User: I'd like to understand what makes a nanobody better against the putative N-acetyltransferase YafP from Rhodobacterales, whose sequence here may be just one domain of the protein.
Target sequence: MDIRSYEAADAGALAQVFYAAVQIGAAEVFTKAQRDAWAPRPPTAEDWAKRLDRLETVVAHGATGPIGFMSVNLDDGDLDLAFVAPEERGTGVAAALYAVIEGRARSAGLRRLQCHASPMARRFFERAGWTVVRPNPVARRGVVLDNWVMEKQLV
Starting nanobody: QVQLVESGGGLVQAGGSLRLACIASGRIFNDYEVAWFRQAPGKEREFVAAIYWRGGRTYYGESVKGRFTISRDNAKNTVYLQMNRLKPEDTAVYFCAAMQILGWFTESAEDYDFWGQGTQVTVSS

A model of the two together, with the target as the first chain:
């Protein structure tokens, strides 16, 4: 596993990682209707590149391509995206990505990080020392998904 | 529940400026992406601009880039669209739209969950 910075050519593969993480990876915590409401289809490479624009994104590369990524806005400390391929869950990919992201946030002088976490992301971030600020249920396409605002003080 | 109300539309001469406002009820700007779309007669809705929920990142359609600016005022729960150097082809009904996003940004109108009623902008020659 090799972790490096995002390049524009990665956008299509990362969109597929996101889609698989939602549709397959979240099946234990969300119904099919909820997963379809979250990610009804894979984003296009163009849309995903726009989503990642101006974010600090790091990508974990496995033997056949990207297996996970995390994105933070270094201007305000918003950890916007955190997804790992379903087949790589529990293998340490998220922890490795997060260590790099937190290190870059500290180097940029950020004093605090925040995110909007799904149930699975919440468990990960709690183990990484984050705390819940408040519940933040999300209504998409007429379906409600559990979500939480979380934060971590870096100083 | 989110309700969106647009204002600021009207008639303006080509080359002129207009400022639209999208005023929200509810907790829209803590957790939502907000976008402007427009629809000219006989055409599909077109993405104009969007602003990410923490007020940091903005996105523009190619036809308006450099002329339009989207911004937000969280204290007033309001998103603005400043439209400069207006052209007759900017004539349309302008809609404010919002969604909570869990991982991706989109320019596709069908992905937005909440919509205002629209405000007419007419640019005369």
């Amino acid at each position: 596993m090799d972790i490096r910075s995002y390049e524009a050519a990665d956008a299509g593969a990362l969109a597929q990682v996101f889609y698989a993480a939602v549709q397959i990876g979240a099946a234990e915590v969300f119904t099919k209707a909820q997963r379809d409401a979250w990610a009804p289809r894979p984003p296009t490479a163009e849309d995903w590149a726009k989503r990642l624009d101006r974010l600090e994104t790091v990508v974990a590369h496995g033997a056949t391509g990207p297996i996970g990524f995390m994105s933070v806005n270094l201007d305000d400390g918003d950890l916007d995206l955190a997804f790992v391929a379903p087949e790589e869950r529990g293998t340490g990919v998220a922890a490795a990505l997060y260590a790099v992201i937190e290190g870059r946030a500290r180097s940029a002088g950020l004093r605090r990080l925040q995110c909007h976490a799904s149930p699975m992301a919440r468990r990960f971030f709690e183990r990484a020392g984050w705390t819940v600020v408040r519940p933040n249920p999300v209504a998409r396409r007429g379906v409600v998904l559990d979500n939480w605002v979380m934060e971590k003080q870096l100083v | 529940q989110v309700q969106l109300v647009e204002s600021g539309g009207g008639l303006v001469q080509a080359g002129g400026s207009l400022r639209l406002a999208c005023i929200a009820s509810g907790r829209i700007f803590n957790d939502y992406e907000v976008a402007w779309f427009r629809q000219a007669p006989g055409k599909e809705r077109e993405f104009v601009a969007a602003i990410y929920w923490r007020g940091g990142r903005t996105y523009y359609g190619e036809s308006v880039k450099g002329r339009f600016t989207i911004s937000r005022d969280n204290a007033k729960n309001t998103v603005y669209l400043q439209m400069n150097r207006l052209k007759p082809e900017d004539t349309a009904v302008y809609f404010c739209a919002a969604m909570q996003i869990l991982g991706w940004f989109t320019e596709s109108a069908e992905d937005y969950d909440f919509w205002g009623q629209g405000t007419q902008v007419t640019v005369s020659s």
How does the starting design sit?

Reply: Residues are numbered straight along each chain, not by an antibody scheme. Everything said here about structure or binding is calculated, and none of it has been measured. In the model, the binder's CDR3 does most of the work. Its L102 and W104 lie against target residues including W38, P43 and W48, while its acids E107, E110, D111 and D113 pair with target K50, R41, R140 and R141. CDR2 covers the neighbouring patch: R57 forms a salt bridge with D80, R54 lies over D78, and Y59 reaches K50. CDR1 adds D31, beside H116 and N136. So the target offers a greasy patch ringed by many positive charges and a few negative ones.

User: Start in CDR3, with T106V/S108L. Both mutations swap a small polar side chain for a greasier one. What happens?

Reply: Computed binding goes down, so the starting design stays the running best. Neither position explains this directly: 106 has no steady target contact before or after, and 108 only grazes R41 either way. The losses are in CDR2, where Y52 no longer lies against R51, and R57 and Y59 lose their H-bonds to the backbone of R51 and K50. Why changes in CDR3 would cause that isn't clear from the contacts.

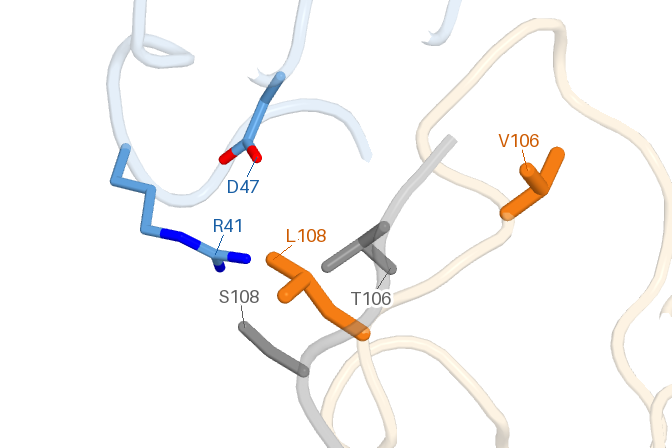
Close-up of T106V/S108L near target R41 and D47, with the old side chains in gray, the new ones in orange and the target's residues in blue. The close-ups each come from a single predicted structure, whose polar contacts are dashed; the description keeps to bonds found in a majority of the models.

User: What about G103D, which puts a negative charge near the middle of CDR3?

Reply: It ranks lower than the running best. G103 sits lightly among F18, W38, W48, R51 and L81 of the target. D103 touches L81 and F83 but also comes close to D80, and two negative charges repel, which is a likely reason for the drop. D31, R57 and Y59 each lose an H-bond as well.

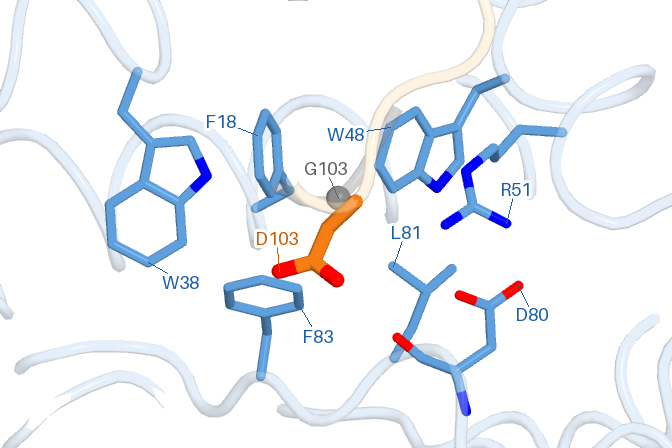
Close-up of G103D with target residues including R51, D80, L81 and F83.

User: Now a pair in two loops: R54T in CDR2 and D113R in CDR3. The first removes a positive charge and the second reverses a negative one.

Reply: That design also ranks lower. T54 still lies against D78, as R54 did. At 113 the change is bigger: D113 has a salt bridge with R140 and an H-bond to the backbone of R141, and R113 keeps neither, only brushing A139. A positive side chain is probably a poor fit beside those target arginines, though the two mutations aren't separated here.

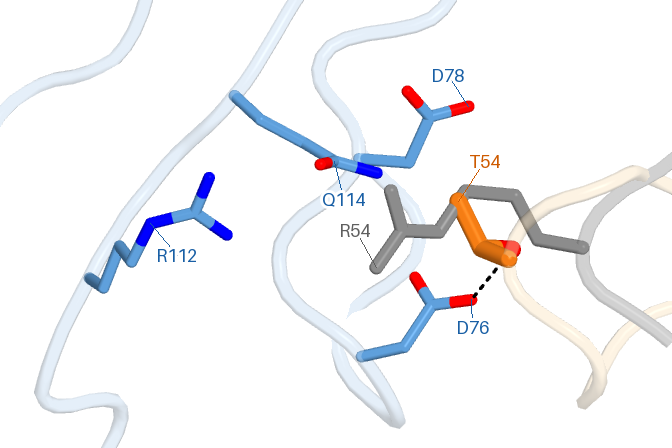
Close-up of R54T with target residues D76, D78, R112 and Q114.

User: E110S takes a different acid out of CDR3. Does that matter?

Reply: Hardly: the design ranks about level with the running best, and the mutation isn't kept. E110 forms a salt bridge with target R41, and S110 has no steady contact at all. Since D111 also pairs with R41, the charge at 110 may be largely redundant.

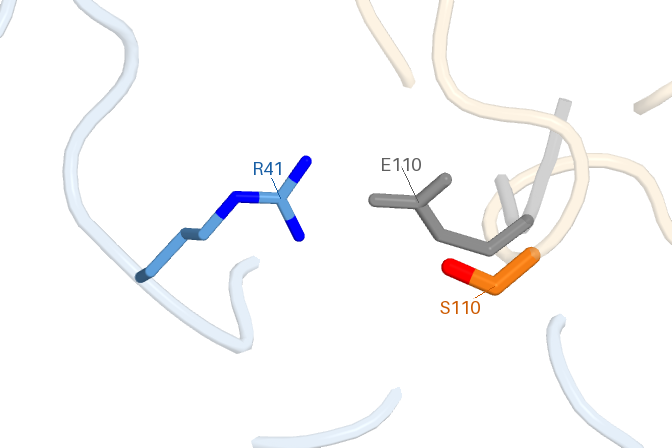
Close-up of E110S beside target R41.

User: Next is G103Y/W104E, which moves the aromatic ring one place along CDR3 and puts an acid where the tryptophan was.

Reply: Computed binding goes down. W104 packs against F18, R41, P43 and W48. In the new design Y103 covers F18 and W48, but E104 only grazes R51, so contact with R41 and P43 is lost. A charged side chain likely suits this greasy spot less well than a ring, but the pair can't show which mutation costs more.

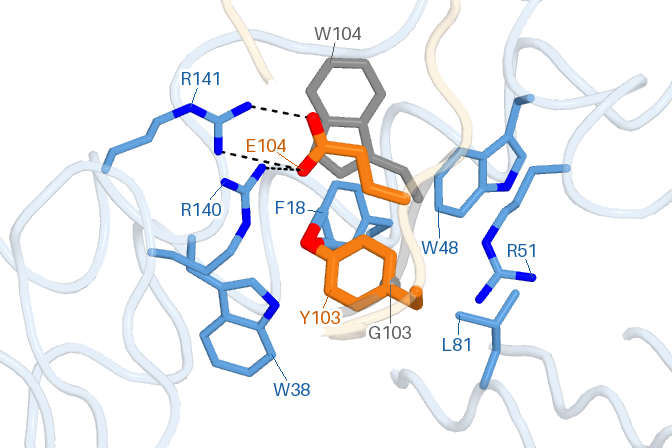
Close-up of G103Y/W104E with target residues including F18, W38, W48 and R51.

User: Y59F in CDR2 removes just one hydroxyl group. How does that fare?

Reply: There is no real change in rank, and Y59 stays. Y59 lies against K50 and H-bonds to its backbone, whereas F59 lacks the hydroxyl, loses that bond and barely meets K50. The prediction therefore seems to give this contact little weight.

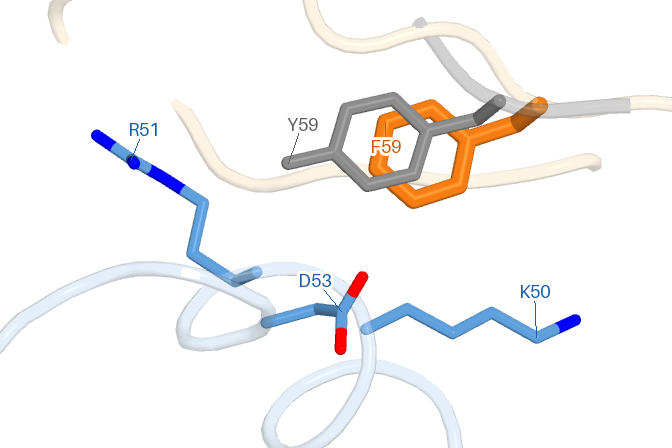
Close-up of Y59F with target residues K50, R51 and D53.

User: Then D111E/D113E. Both keep their negative charge but become one carbon longer.

Reply: Even so, this design ranks lower. E111 still pairs with R41 and R141 and adds R140, but it loses the backbone H-bond to R140. E113 keeps its H-bond to the backbone of R141 but loses the salt bridge with R140. M99 also comes away from R140, and D31 loses N136. Side-chain length seems to matter here as well as charge, though the pair doesn't say at which position.

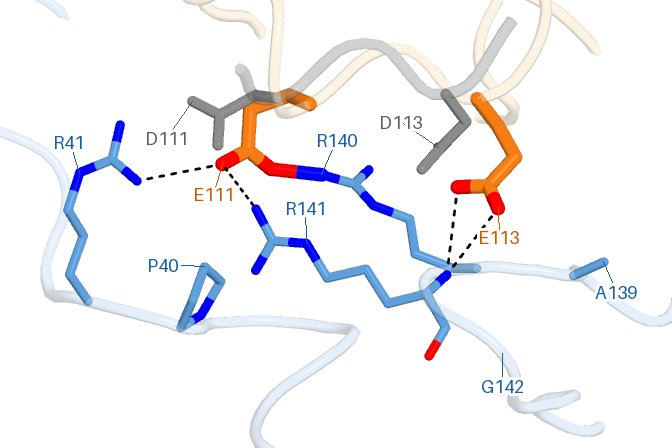
Close-up of D111E/D113E with target residues including R41, R140 and R141.

User: Another pair: R54S in CDR2 with W104P in CDR3. Both side chains get much smaller.

Reply: Computed binding goes up, and this design becomes the running best, so S54 and P104 are carried forward. S54 trades R54's contact with D78 for an H-bond to D76, and G55 adds a backbone H-bond to D76. P104 gives up F18 and R41 but keeps P43 and W48 and gains D47. A compact greasy ring may be enough for this spot, but the two mutations arrive together and the credit can't be divided.

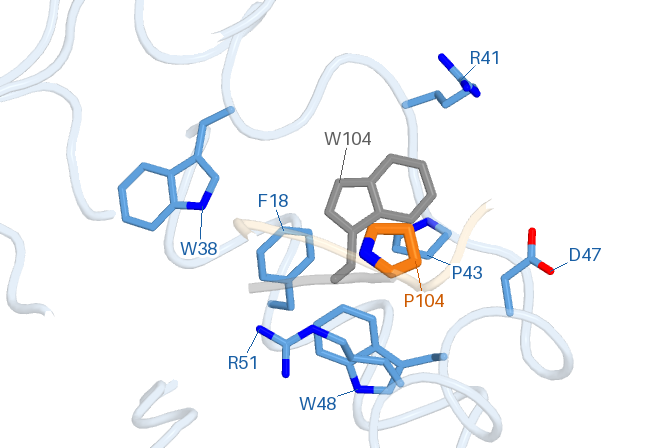
Close-up of W104P with target residues including F18, R41, P43, D47 and W48.

User: From that new running best, I28T in CDR1 replaces a greasy side chain with a small polar one.

Reply: It ranks about the same, so I28 stays. Position 28 has no steady target contact with either side chain, which fits the flat result. In CDR2, G56 gains a backbone H-bond to target R54 while the binder's S54 loses D76.

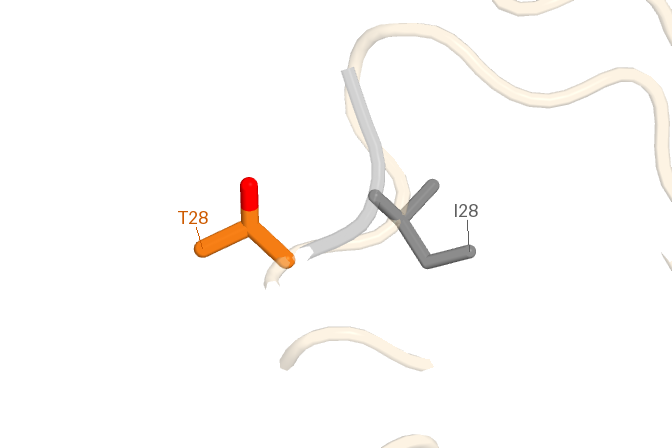
Close-up of I28T, where no target residue is near enough to be drawn.

User: F105M/D113L is next, both in CDR3. One swaps an aromatic ring for a flexible chain, the other an acid for a greasy side chain.

Reply: Computed binding goes down. M105 holds up well on paper, touching K50 as F105 did and R51 too. L113 merely brushes A139, having lost the salt bridge with R140 and the H-bond to the backbone of R141. An uncharged side chain can't pair with an arginine, so position 113 is the likelier culprit, though that remains an inference. New contacts elsewhere, such as D31 with R134, don't make up for it.

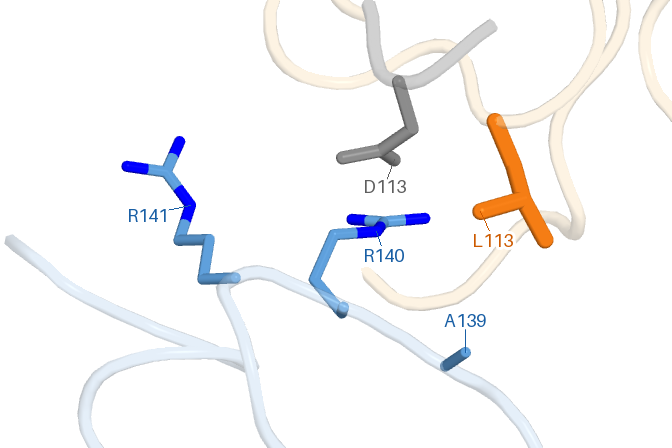
Close-up of D113L with target residues A139, R140 and R141.

User: And G103W, the largest side chain in place of the smallest?

Reply: It ranks lower, despite more contact at the site. W103 spreads over F18, W38, A39, P40, R41 and P43, and the backbone H-bond to R51 survives. Meanwhile P104 leaves D47, G55 loses D76, and Q100 loses the backbone of P137. Perhaps so bulky a side chain disturbs its neighbours; extra contact alone doesn't lift the prediction.

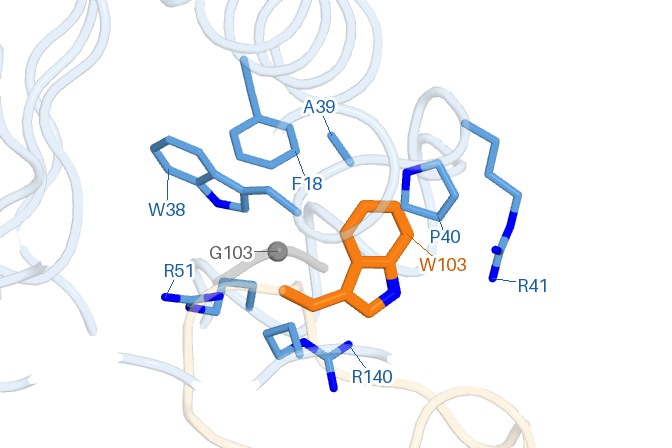
Close-up of G103W with target residues including F18, W38, P40 and R41.

User: Now N30S in CDR1 with P104A in CDR3, two modest trims.

Reply: This one also ranks below the running best. S30 brushes R134 where N30 brushed Q114 and H116, so little changes there. A104 still touches P43 and W48 but no longer D47. Alanine is smaller than proline and may fill the spot less well, but the mutations come as a pair.

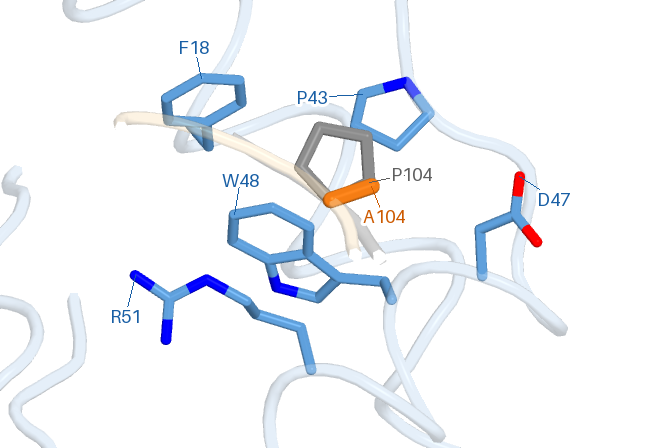
Close-up of P104A with target residues including P43, D47 and W48.

User: W53R in CDR2 exchanges a large aromatic side chain for a positive one. What does that do?

Reply: Computed binding goes up, and R53 joins the running best. W53 has no steady target contact, while R53 forms salt bridges with D78 and D80 and both H-bonds to and lies against H116. A positive side chain facing two target acids is a plausible reason for the gain, and here the mutation stands alone. Around it, D31 shifts from N136 to H116 and R134, and S54 finds N73.

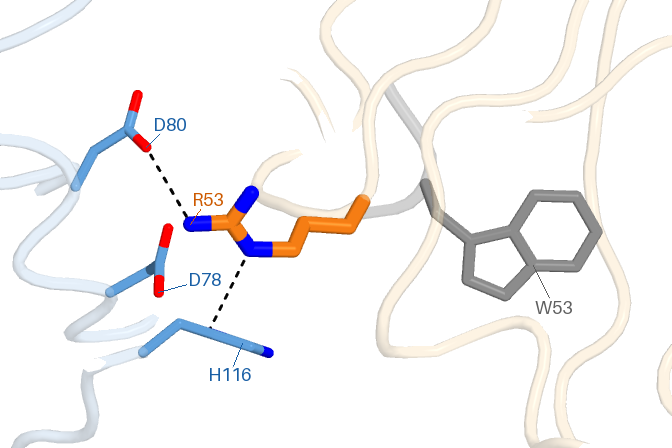
Close-up of W53R with target residues D78, D80 and H116.

User: Back to CDR3 with P104Y, which restores an aromatic ring at 104.

Reply: It ranks far lower, a large drop from a single mutation. Y104 touches F18, P40, P43 and W48 and even H-bonds to R141, so its own contacts look rich. What disappears is backbone bonding along the loop: Q100 to R140, G103 to R51, and F105 to D47. The larger side chain may push the loop out of place, whereas proline leaves it settled.

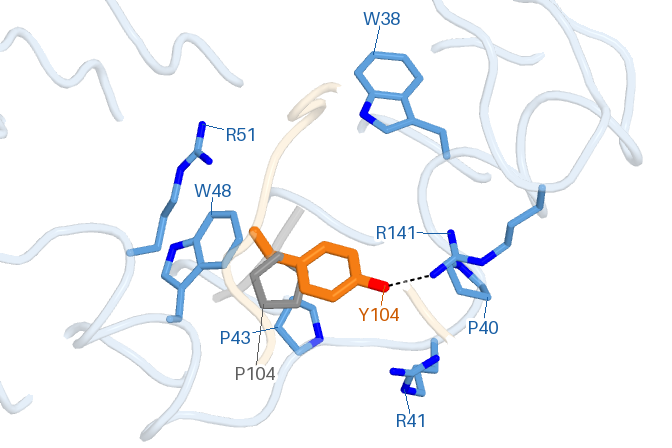
Close-up of P104Y with target residues including P43, W48, R51 and R141.

User: What about E33D in CDR1 with I101N in CDR3?

Reply: There is no clear change in rank, so neither is kept. Position 33 has no steady target contact before or after. At 101, I101 lies against R51, while N101 instead makes a backbone H-bond to R51. Q100 loses its backbone H-bond to R140 and L102 moves off R140, so gains and losses seem to balance.

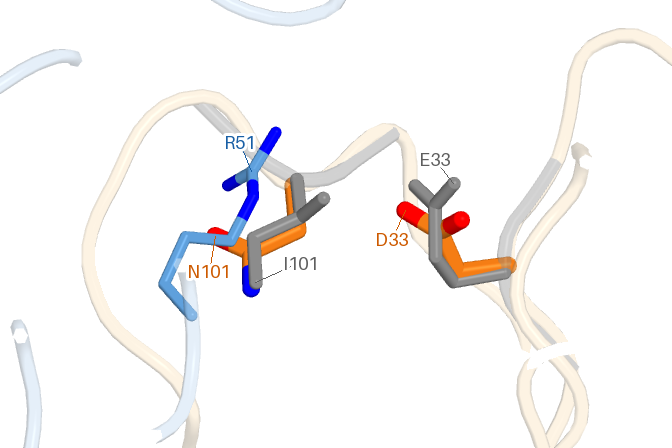
Close-up of E33D/I101N beside target R51.

User: I101N appears again, this time with L102H next to it in CDR3.

Reply: Computed binding goes up, and N101 and H102 are both carried forward. N101 again makes the backbone H-bond to R51. H102 keeps L102's backbone H-bond to W38 and its packing on W38 and V138, but exchanges R140 for H116. P104 also reaches F18, and Y52 lies on R51. Since I101N with E33D was level, H102 is the likelier source of the gain, perhaps because its aromatic ring suits W38 and H116, but L102H is never tried alone.

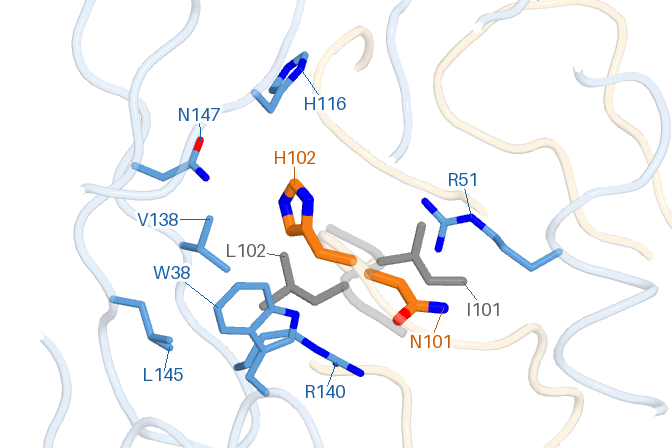
Close-up of I101N/L102H with target residues including W38, R51, H116 and V138.

User: One position further back is Q100L, which swaps a polar side chain for a greasy one of similar size.

Reply: It ranks lower, and Q100 stays. Q100 H-bonds to N136 and lies against V138. L100 keeps V138 but cannot make the H-bond, and with only one mutation, that loss is a reasonable explanation.

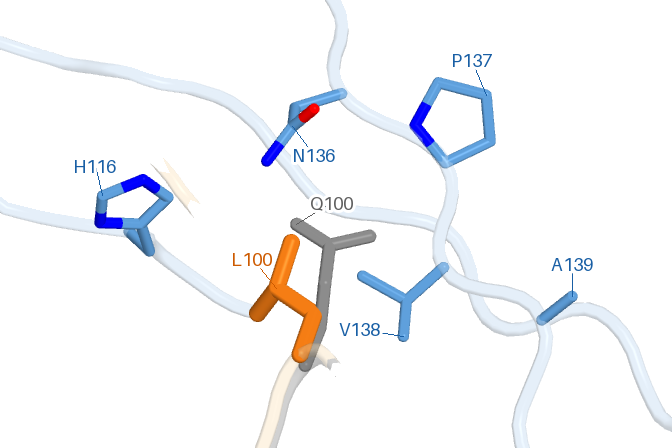
Close-up of Q100L with target residues including N136, P137 and V138.

User: So which design finishes on top?

Reply: The one carrying W53R/R54S/I101N/L102H/P104W's replacement by proline, that is, W104P. It ranks far higher than the starting design, and its modelled interface is confident, though whether it really binds is unknown.
Final nanobody: QVQLVESGGGLVQAGGSLRLACIASGRIFNDYEVAWFRQAPGKEREFVAAIYRSGGRTYYGESVKGRFTISRDNAKNTVYLQMNRLKPEDTAVYFCAAMQNHGPFTESAEDYDFWGQGTQVTVSS

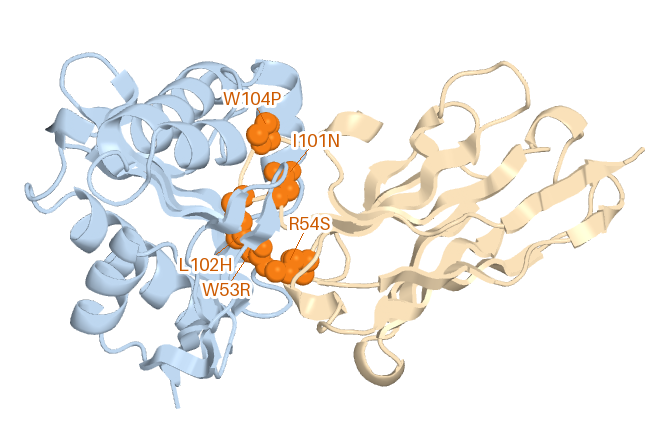
The whole final complex, with the target in pale blue, the binder in pale orange and the side chains that differ from the start as orange spheres.

User: What does this target want from a binder, then?

Reply: The predictions favor a CDR3 that follows the target closely and a CDR2 that answers its acids. At 53, a positive side chain suits target D78 and D80. At 104, they favor compact proline: tyrosine is much worse, and alanine and glutamate sit in designs that rank lower. Position 103 is best left as glycine, since aspartate and tryptophan each rank lower, as does a pair containing tyrosine. At 113, keep aspartate for R140 and R141; arginine, glutamate and leucine all appear in weaker designs, though always with a second mutation. Keep glutamine at 100 for N136, and histidine at 102 looks promising beside W38 and H116, with its credit shared with N101. Positions 28, 59 and 110 tolerate the swaps tried, so they look like poor places to seek large gains. Above all, avoid judging a mutation by how much it touches: W103 and Y104 both make plenty of contacts and still rank lower.